User: An arginine sits at one end of this site, beyond a stretch rich in acidic residues. The target is the head-to-tail stopper from Eubacteriales, possibly a single domain of it, and the binder is a nanobody.

Target: MLGADKTVTITHFGYDSDTDTDVEITRTLRGCSWYGKNKASAGATGLHPVRVYQCRIPEEAVSGSPLEIATGDKITCGDITATVLDWHDNRGRPSPHWYVEAS

Starting nanobody: QVQLVESGGGSVQAGGSLRLSCAASGSIFSDGTLAWFRQAPGKGREGVAVIGSSPRYSDAVKGRFTISQDNAKNTLYLQMNSLKPEDTAMYYCAAADYEIKYLRFLNEKLMRYWGQGTQVTVSS

Modelled complex:
């Protein structure tokens, strides 16, 4: 995957009822592509730009436990942290990967 | 896949020491979570020590046990000093492919890989 030299992390914030405490679970994923673009979004005062990030996680970056992604998770690349909005399992394609969109 | 193999268990008198070892895959040592759990007869499995950005310990073992790792050898250790009969248990190495940050201590449900266990028996 050309341009796939980014390390990203996906962080899920949960609650562990067995220990009555909050937990953070962070998965590190190497060899990803990371791309940002502006999109228009409707707000109370009309349309305004919103920064949207697209991340492709190659199948090879996920060894061992299956990758779990949820809306609301945080995804970080470099100094940028965004909230996961959507994701797709594209592992049936010629270049198998997970696709993540965040803002 | 990830395999965990414990060794170093045995029988000792109270006050004695044992060192447990766990061989594990290398990627777990950089990006994951490694921990020791134990299960005494008739009880649930409980967290003993976890190695992350800094070591953390259960209250029952603080000051007596030390968790460490040797990344060059892909090995996790548990040094157990001043052993008590209450430490008698099956000890398990456990791992996950992700970093876990607790506000309190470990939950076994967050671990993905488990060794077969090594018995530690401490007699009075």
């Amino acid at each position: 995957m050309l341009g796939a030299d980014k390390t990203v992390t996906i962080t899920h914030f949960g609650y562990d009822s067995d220990t009555d405490t909050d937990v953070e679970i962070t998965r590190t994923l190497r060899g990803c592509s990371w791309y940002g673009k502006n999109k228009a979004s409707a707000g109370a005062t009309g349309l305004h730009p919103v920064r949207v990030y697209q991340c492709r996680i190659p199948e090879e970056a996920v060894s061992g436990s299956p990758l779990e992604i949820a809306t609301g998770d945080k995804i970080t690349c470099g100094d940028i942290t965004a909230t996961v909005l959507d994701w797709h399992d594209n592992r049936g394609r010629p270049s198998p990967h997970w696709y993540v969109e965040a803002s | 896949q990830v395999q965990l193999v414990e060794s170093g268990g045995g029988s000792v008198q109270a006050g004695g020491s044992l060192r447990l070892s766990c061989a594990a895959s290398g990627s777990i040592f950089s990006d994951g979570t490694l921990a020791w759990f134990r299960q005494a007869p008739g009880k649930g499995r409980e967290g003993v020590a976890v190695i992350g950005s800094s070591p953390r310990y259960s209250d029952a073992v603080k000051g007596r046990f030390t968790i460490s790792q040797d990344n060059a050898k892909n090995t996790l250790y548990l040094q157990m000093n001043s052993l008590k009969p209450e430490d008698t248990a099956m000890y398990y190495c456990a791992a996950a492919d992700y970093e876990i940050k607790y506000l309190r201590f470990l939950n076994e449900k967050l671990m993905r890989y488990w060794g077969q266990g090594t018995q530690v028996t401490v007699s009075s």

How do they meet?

Advisor: The structures and binding effects described here are all predictions, with no measurements behind them. Numbering runs sequentially along each chain, not by an antibody scheme. That arginine is target Arg30, which pairs with Asp31 in the binder's CDR1. The other contacts come from CDR3, which lies along a target strand, making backbone hydrogen bonds to Asp22, Glu24 and Thr26. It also reaches target Asp16, Asp18 and Ser65. Every edit is in the binder, and the starting design is the initial running best.

User: What happens with Asp97Leu, Tyr98Ala, Glu99Ile and Leu103Ile together? Asp97 hydrogen-bonds to target Ser65, Tyr98 rests on Ile25 and Arg27, and Glu99 and Leu103 make backbone bonds to Thr26 and Asp22.

Advisor: This mutant is predicted to bind far worse, and no reliable pose emerges. Leucine cannot reproduce the aspartate's side-chain hydrogen bonds, which is a plausible cause, but the edits are not separated here.

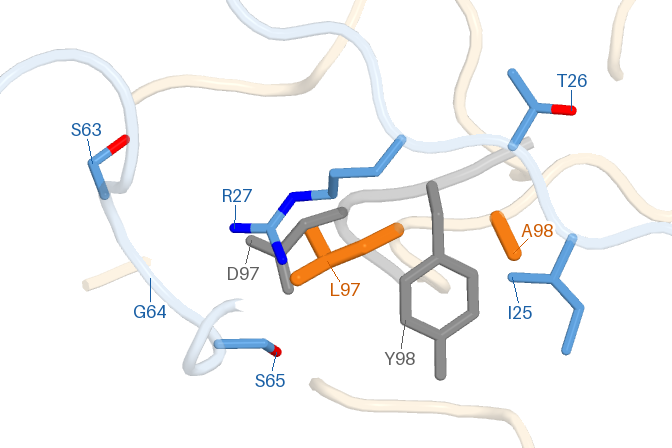
Asp97Leu and Tyr98Ala are overlaid on the earlier pose near target Ile25, Arg27 and Ser65, with old side chains gray, new ones orange and target residues blue. These views use one predicted model apiece and draw its polar contacts as dashes; the text follows the consensus of the predictions, so the two can differ.

User: And Glu99Ile with Tyr102Leu? Glu99 holds target Thr26 through its backbone, while Tyr102 lies against Val23.

Advisor: Computed binding goes up, making this the running best. Ile99 keeps the backbone bond, and Leu102 contacts target Thr21 as well as Val23. Isoleucine favors an extended backbone and removes a negative charge near an acidic surface, so it may help, though either edit could be responsible.

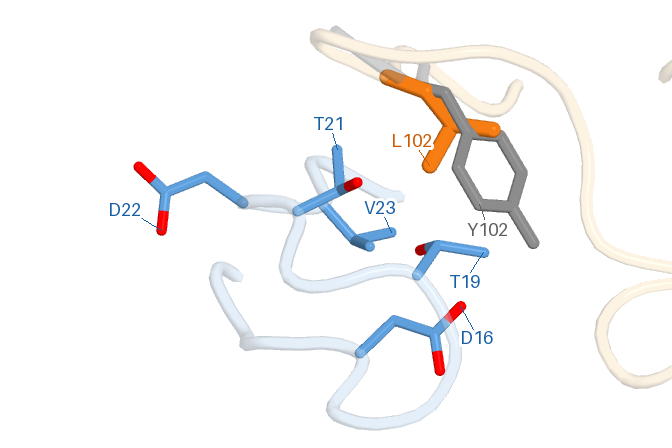
Tyr102Leu is shown beside target Thr21, Asp22 and Val23.

User: What if that new leucine, resting on target Thr21 and Val23, is edited again with Leu102Gly?

Advisor: The mutant is predicted to bind better and becomes the running best. Gly102 only grazes the strand, but binder Leu103 moves off target Asp22 and settles against Asp16 and Val23. Glycine's small size and flexibility may let its neighbor find a better fit.

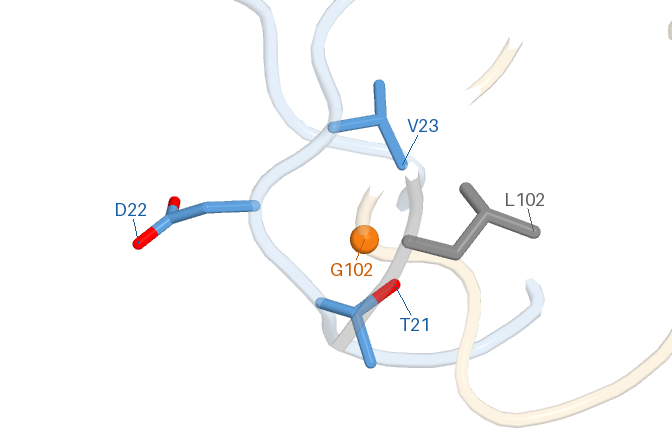
Leu102Gly appears with target Thr21, Asp22 and Val23.

User: How about Tyr98Pro, Asn107Gly, Lys109Arg and Tyr113Phe? Tyr98 covers target Ile25 and Arg27, Asn107 hydrogen-bonds to Asp16, Lys109 forms a salt bridge with Asp18, and Tyr113 brushes Gly64 and Ser65.

Advisor: By the model, this mutant is much less likely to bind, and it has no dependable placement. Proline could distort the backbone leading into the strand pairing, and glycine gives up a side-chain hydrogen bond. Neither can be singled out.

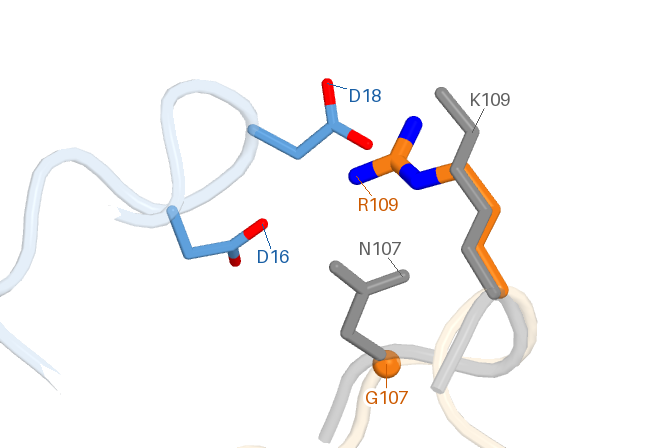
Lys109Arg and Asn107Gly are overlaid on the earlier pose near target Asp16 and Asp18.

User: Leu103 now sits against target Asp16, Thr19 and Val23. What does Leu103Ser do?

Advisor: Computed binding stays about level, so the running best keeps leucine. Serine makes only glancing contact, and binder Arg104 no longer rests on target Thr21. The leucine's packing appears dispensable, which complicates the idea that it explains the gain from Gly102.

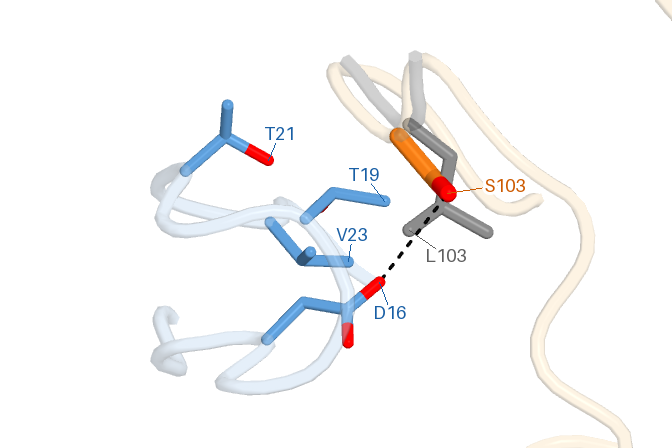
Leu103Ser is drawn among target Asp16, Thr19, Thr21 and Val23.

User: And Phe105Pro, where the phenylalanine just skims target Thr19?

Advisor: The mutant is predicted to bind about as well, and the edit is not carried forward. Pro105 has no lasting contact with the target. The ring probably contributes little here, and the loop seems to accept proline's constraint.

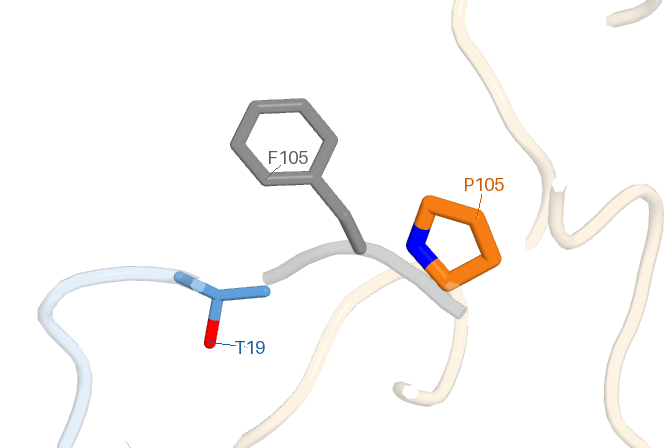
Phe105Pro is shown near target Thr19.

User: What about Asp31Tyr, Asp97Ser, Tyr98Ile and Leu103Tyr? Asp31 touches target Thr28 and pairs with Arg30, Asp97 bonds to Ser65, Tyr98 lies on Ile25 and Arg27, and Leu103 meets Asp16, Thr19 and Val23.

Advisor: Computed binding drops sharply, and the model finds no convincing pose. Both aspartates lose their carboxylates at once, which may matter, although the other edits could contribute too.

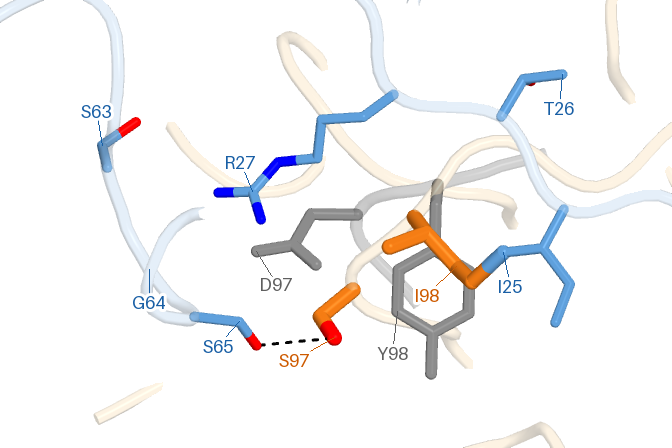
Tyr98Ile and Asp97Ser appear near target Ile25, Arg27 and Ser65.

User: How do Leu110Thr and Arg112Ser fare? Leu110 has no consistent target contact, and Arg112 only brushes target Ser65.

Advisor: The pair is predicted to bind far worse. The new residues touch about as little as the old ones, yet contacts fade elsewhere: binder Asp97 packing on target Ser65, Leu103 packing on Val23, and the Asn107 hydrogen bond to Asp16. One or both positions may support the shape of CDR3.

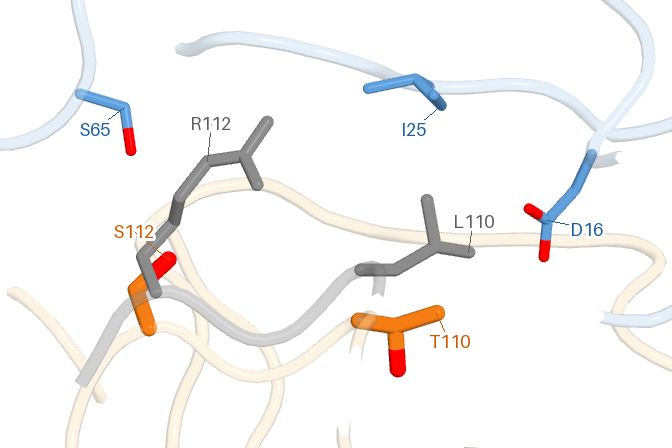
Arg112Ser and Leu110Thr are shown with target Asp16, Ile25 and Ser65.

User: What does Arg112Asp do alone, starting from that same light touch on target Ser65?

Advisor: This mutant is less likely to bind, by the model. Asp112 still grazes Ser65, while binder Asn107 gains a hydrogen bond to target Asp18 and Lys109 loses its packing there. These shifts do not clearly explain the result. Losing a positive charge near an acidic target might, and the serine mutant loses that charge too.

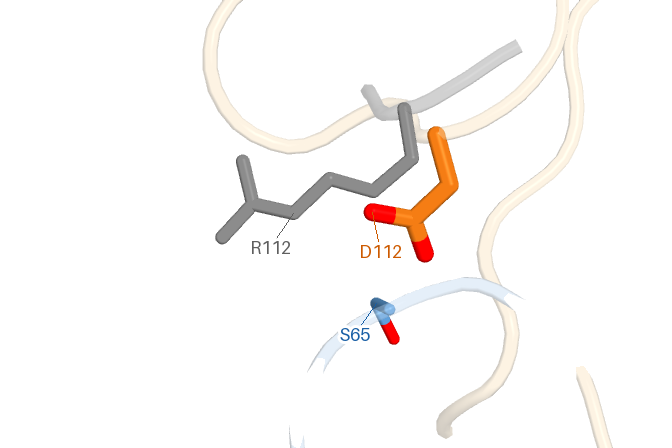
Arg112Asp is drawn next to target Ser65.

User: Consider Asp31Tyr, Tyr98His, Arg104Lys and Asn107Asp. The old residues contact target Thr28 and Arg30, Ile25 and Arg27, Thr21, and Asp16, respectively.

Advisor: Computed binding goes far down, leaving no trustworthy pose. Tyr31 cannot form the salt bridge, and Asp107 would bring a negative charge close to target Asp16. Either could hurt, but this combination cannot tell them apart.

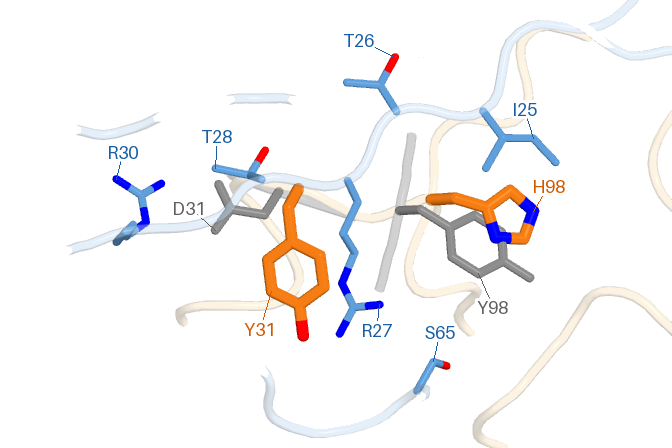
Tyr98His and Asp31Tyr are overlaid on the earlier pose near target Ile25, Arg27, Thr28 and Arg30.

User: And Asp31Leu with Asp97Pro, replacing the partners of target Arg30 and Ser65?

Advisor: The mutant is much less likely to bind, by the model, which cannot place it with confidence. Neither new side chain offers a charge or a hydrogen bond, so the loss probably reflects one or both missing polar interactions.

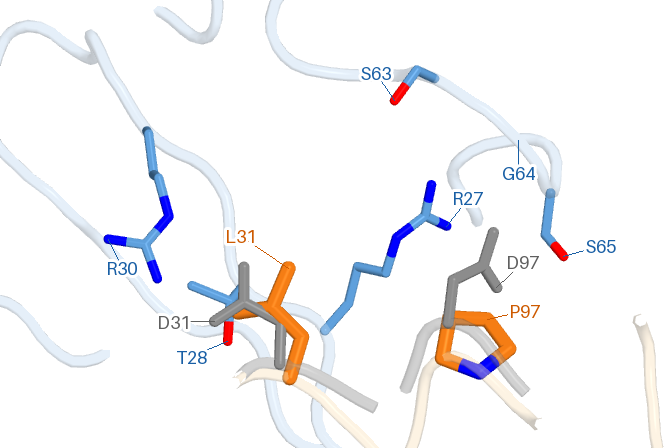
Asp97Pro and Asp31Leu are overlaid on the earlier pose near target Thr28, Arg30 and Ser65.

User: What about Asp97Ser by itself? The aspartate bonds to both the backbone and the side chain of target Ser65.

Advisor: Computed binding falls steeply with this single edit, and no reliable pose remains. Serine is polar but shorter and uncharged, so it probably cannot replace the carboxylate's hold on Ser65. That also fits the losses in the mutants carrying leucine or proline here.

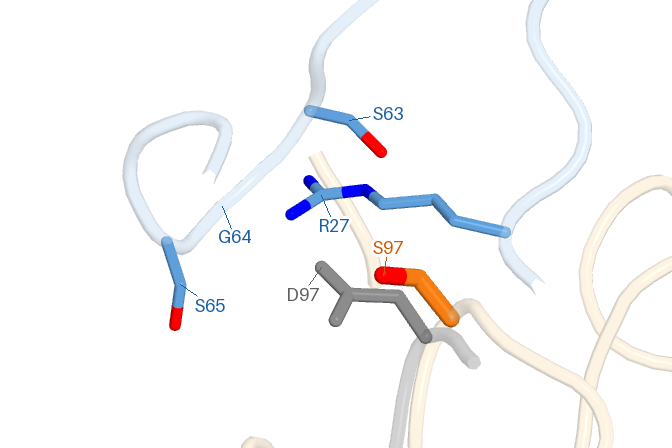
Asp97Ser is shown with target Arg27, Ser63, Gly64 and Ser65.

User: Take Asp31Tyr, Tyr98Ser, Gly102Ala and Phe105Tyr. Asp31 meets target Thr28 and Arg30, and Tyr98 meets Ile25 and Arg27. Gly102 skims Thr21 through Val23, and Phe105 skims Thr19.

Advisor: Together they are predicted to bind far worse, without a settled pose. Loss of the salt bridge is again a candidate, but this mutant says little about the individual CDR3 edits.

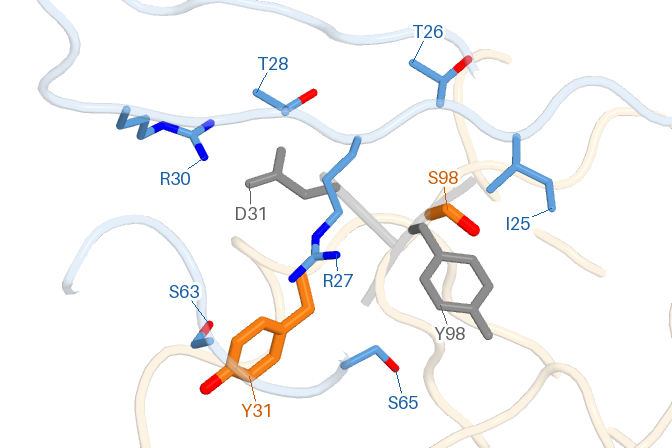
Tyr98Ser and Asp31Tyr appear near target Ile25, Arg27, Thr28 and Arg30.

User: Then what does Asp31Tyr do alone, where the aspartate rests on target Thr28 and pairs with Arg30?

Advisor: By the model, it makes the nanobody far less likely to bind, and no credible pose is found. The likely cause is the missing charge pair, perhaps compounded by the ring's bulk. This edit could account for the losses in the combinations containing it, so their other edits remain largely unjudged.

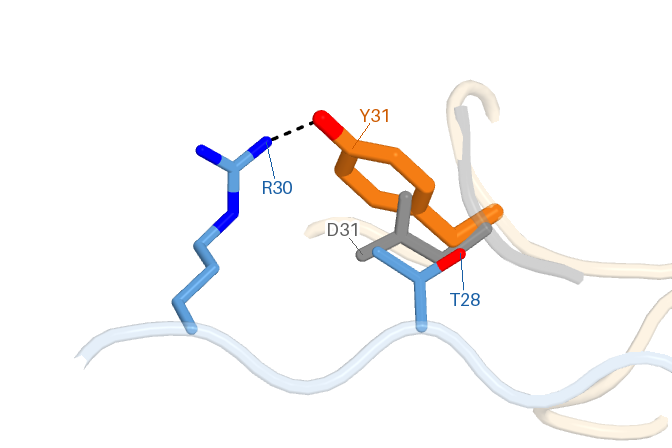
Asp31Tyr is drawn beside target Thr28 and Arg30.

User: How about Asp31Glu, Lys101Arg, Asn107Gln and Leu110Phe? Asp31 pairs with target Arg30, Lys101 lies on Glu24 and bonds to its backbone, Asn107 bonds to Asp16, and Leu110 has no regular contact.

Advisor: Computed binding goes up, and this mutant becomes the running best. Glu31 preserves the salt bridge. Arg101 keeps the backbone bond and adds a hydrogen bond to target Thr26. Gln107 rests on target Thr19, Phe110 packs against Asp16, and binder Lys109 gains a salt bridge with Asp16. Keeping the acid while adding contacts along CDR3 plausibly explains the gain, though no single edit can take the credit.

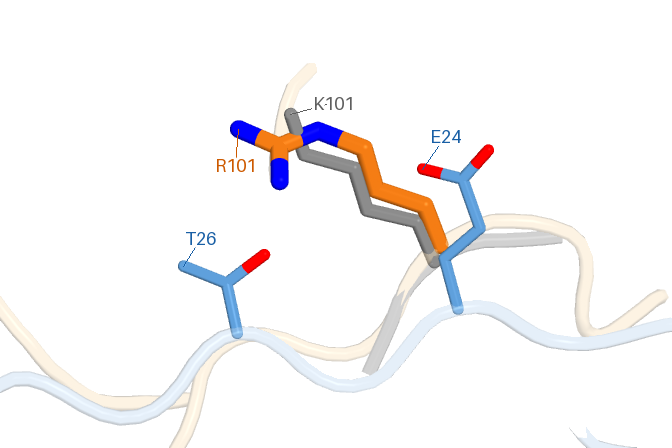
Lys101Arg is shown with target Glu24 and Thr26.

User: Tyr98 now lies against target Ile25, Arg27 and Ser65. What happens with Tyr98Ala?

Advisor: Computed binding is essentially unchanged, and the running best keeps tyrosine. Ala98 contacts only Arg27, and binder Arg112 loses its packing on target Gly64. Despite its broad contact, the ring seems unnecessary in this design.

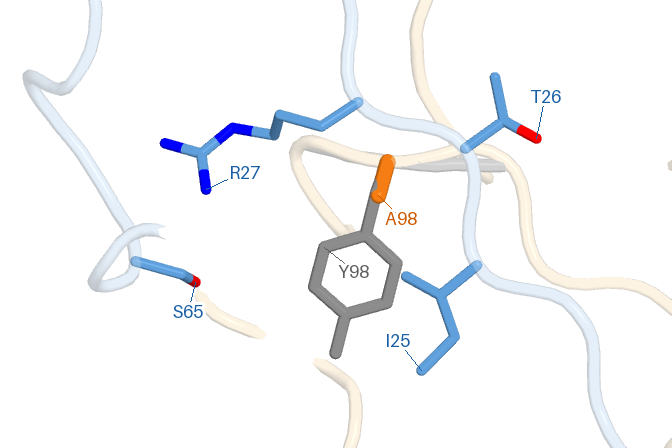
Tyr98Ala appears with target Ile25, Thr26, Arg27 and Ser65.

User: Which design comes out best overall?

Advisor: The one carrying Asp31Glu, Glu99Ile, Lys101Arg, Tyr102Gly, Asn107Gln and Leu110Phe. It is predicted to bind far better than the starting nanobody, with moderate confidence in the modelled interface.

Final nanobody: QVQLVESGGGSVQAGGSLRLSCAASGSIFSEGTLAWFRQAPGKGREGVAVIGSSPRYSDAVKGRFTISQDNAKNTLYLQMNSLKPEDTAMYYCAAADYIIRGLRFLQEKFMRYWGQGTQVTVSS

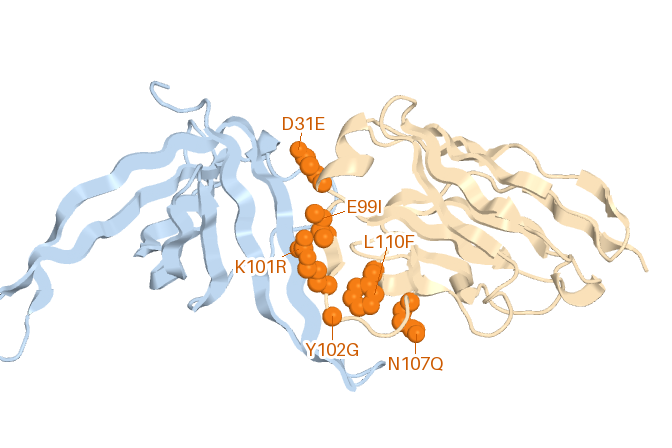
The final complex shows the target in pale blue and the binder in pale orange, with side chains that differ from the start as orange spheres.

User: What does this target want from a binder?

Advisor: The predictions favor an acidic side chain at binder position 31, facing target Arg30, and an aspartate at 97 to hold target Ser65. Along the target strand, they favor backbone pairing from binder positions 99 and 101, with glycine preferred over leucine at 102. The best design also sets Lys109 against target Asp16 and Asp18, Phe110 against Asp16, and Arg101 against Thr26, although their separate contributions are unknown.

Binder positions 98, 103 and 105 look more forgiving, accepting alanine, serine and proline respectively with little predicted change. The predictions argue against a bulky neutral residue at 31, giving up the carboxylate at 97, and an acid in place of Arg112, even where that arginine makes little direct contact.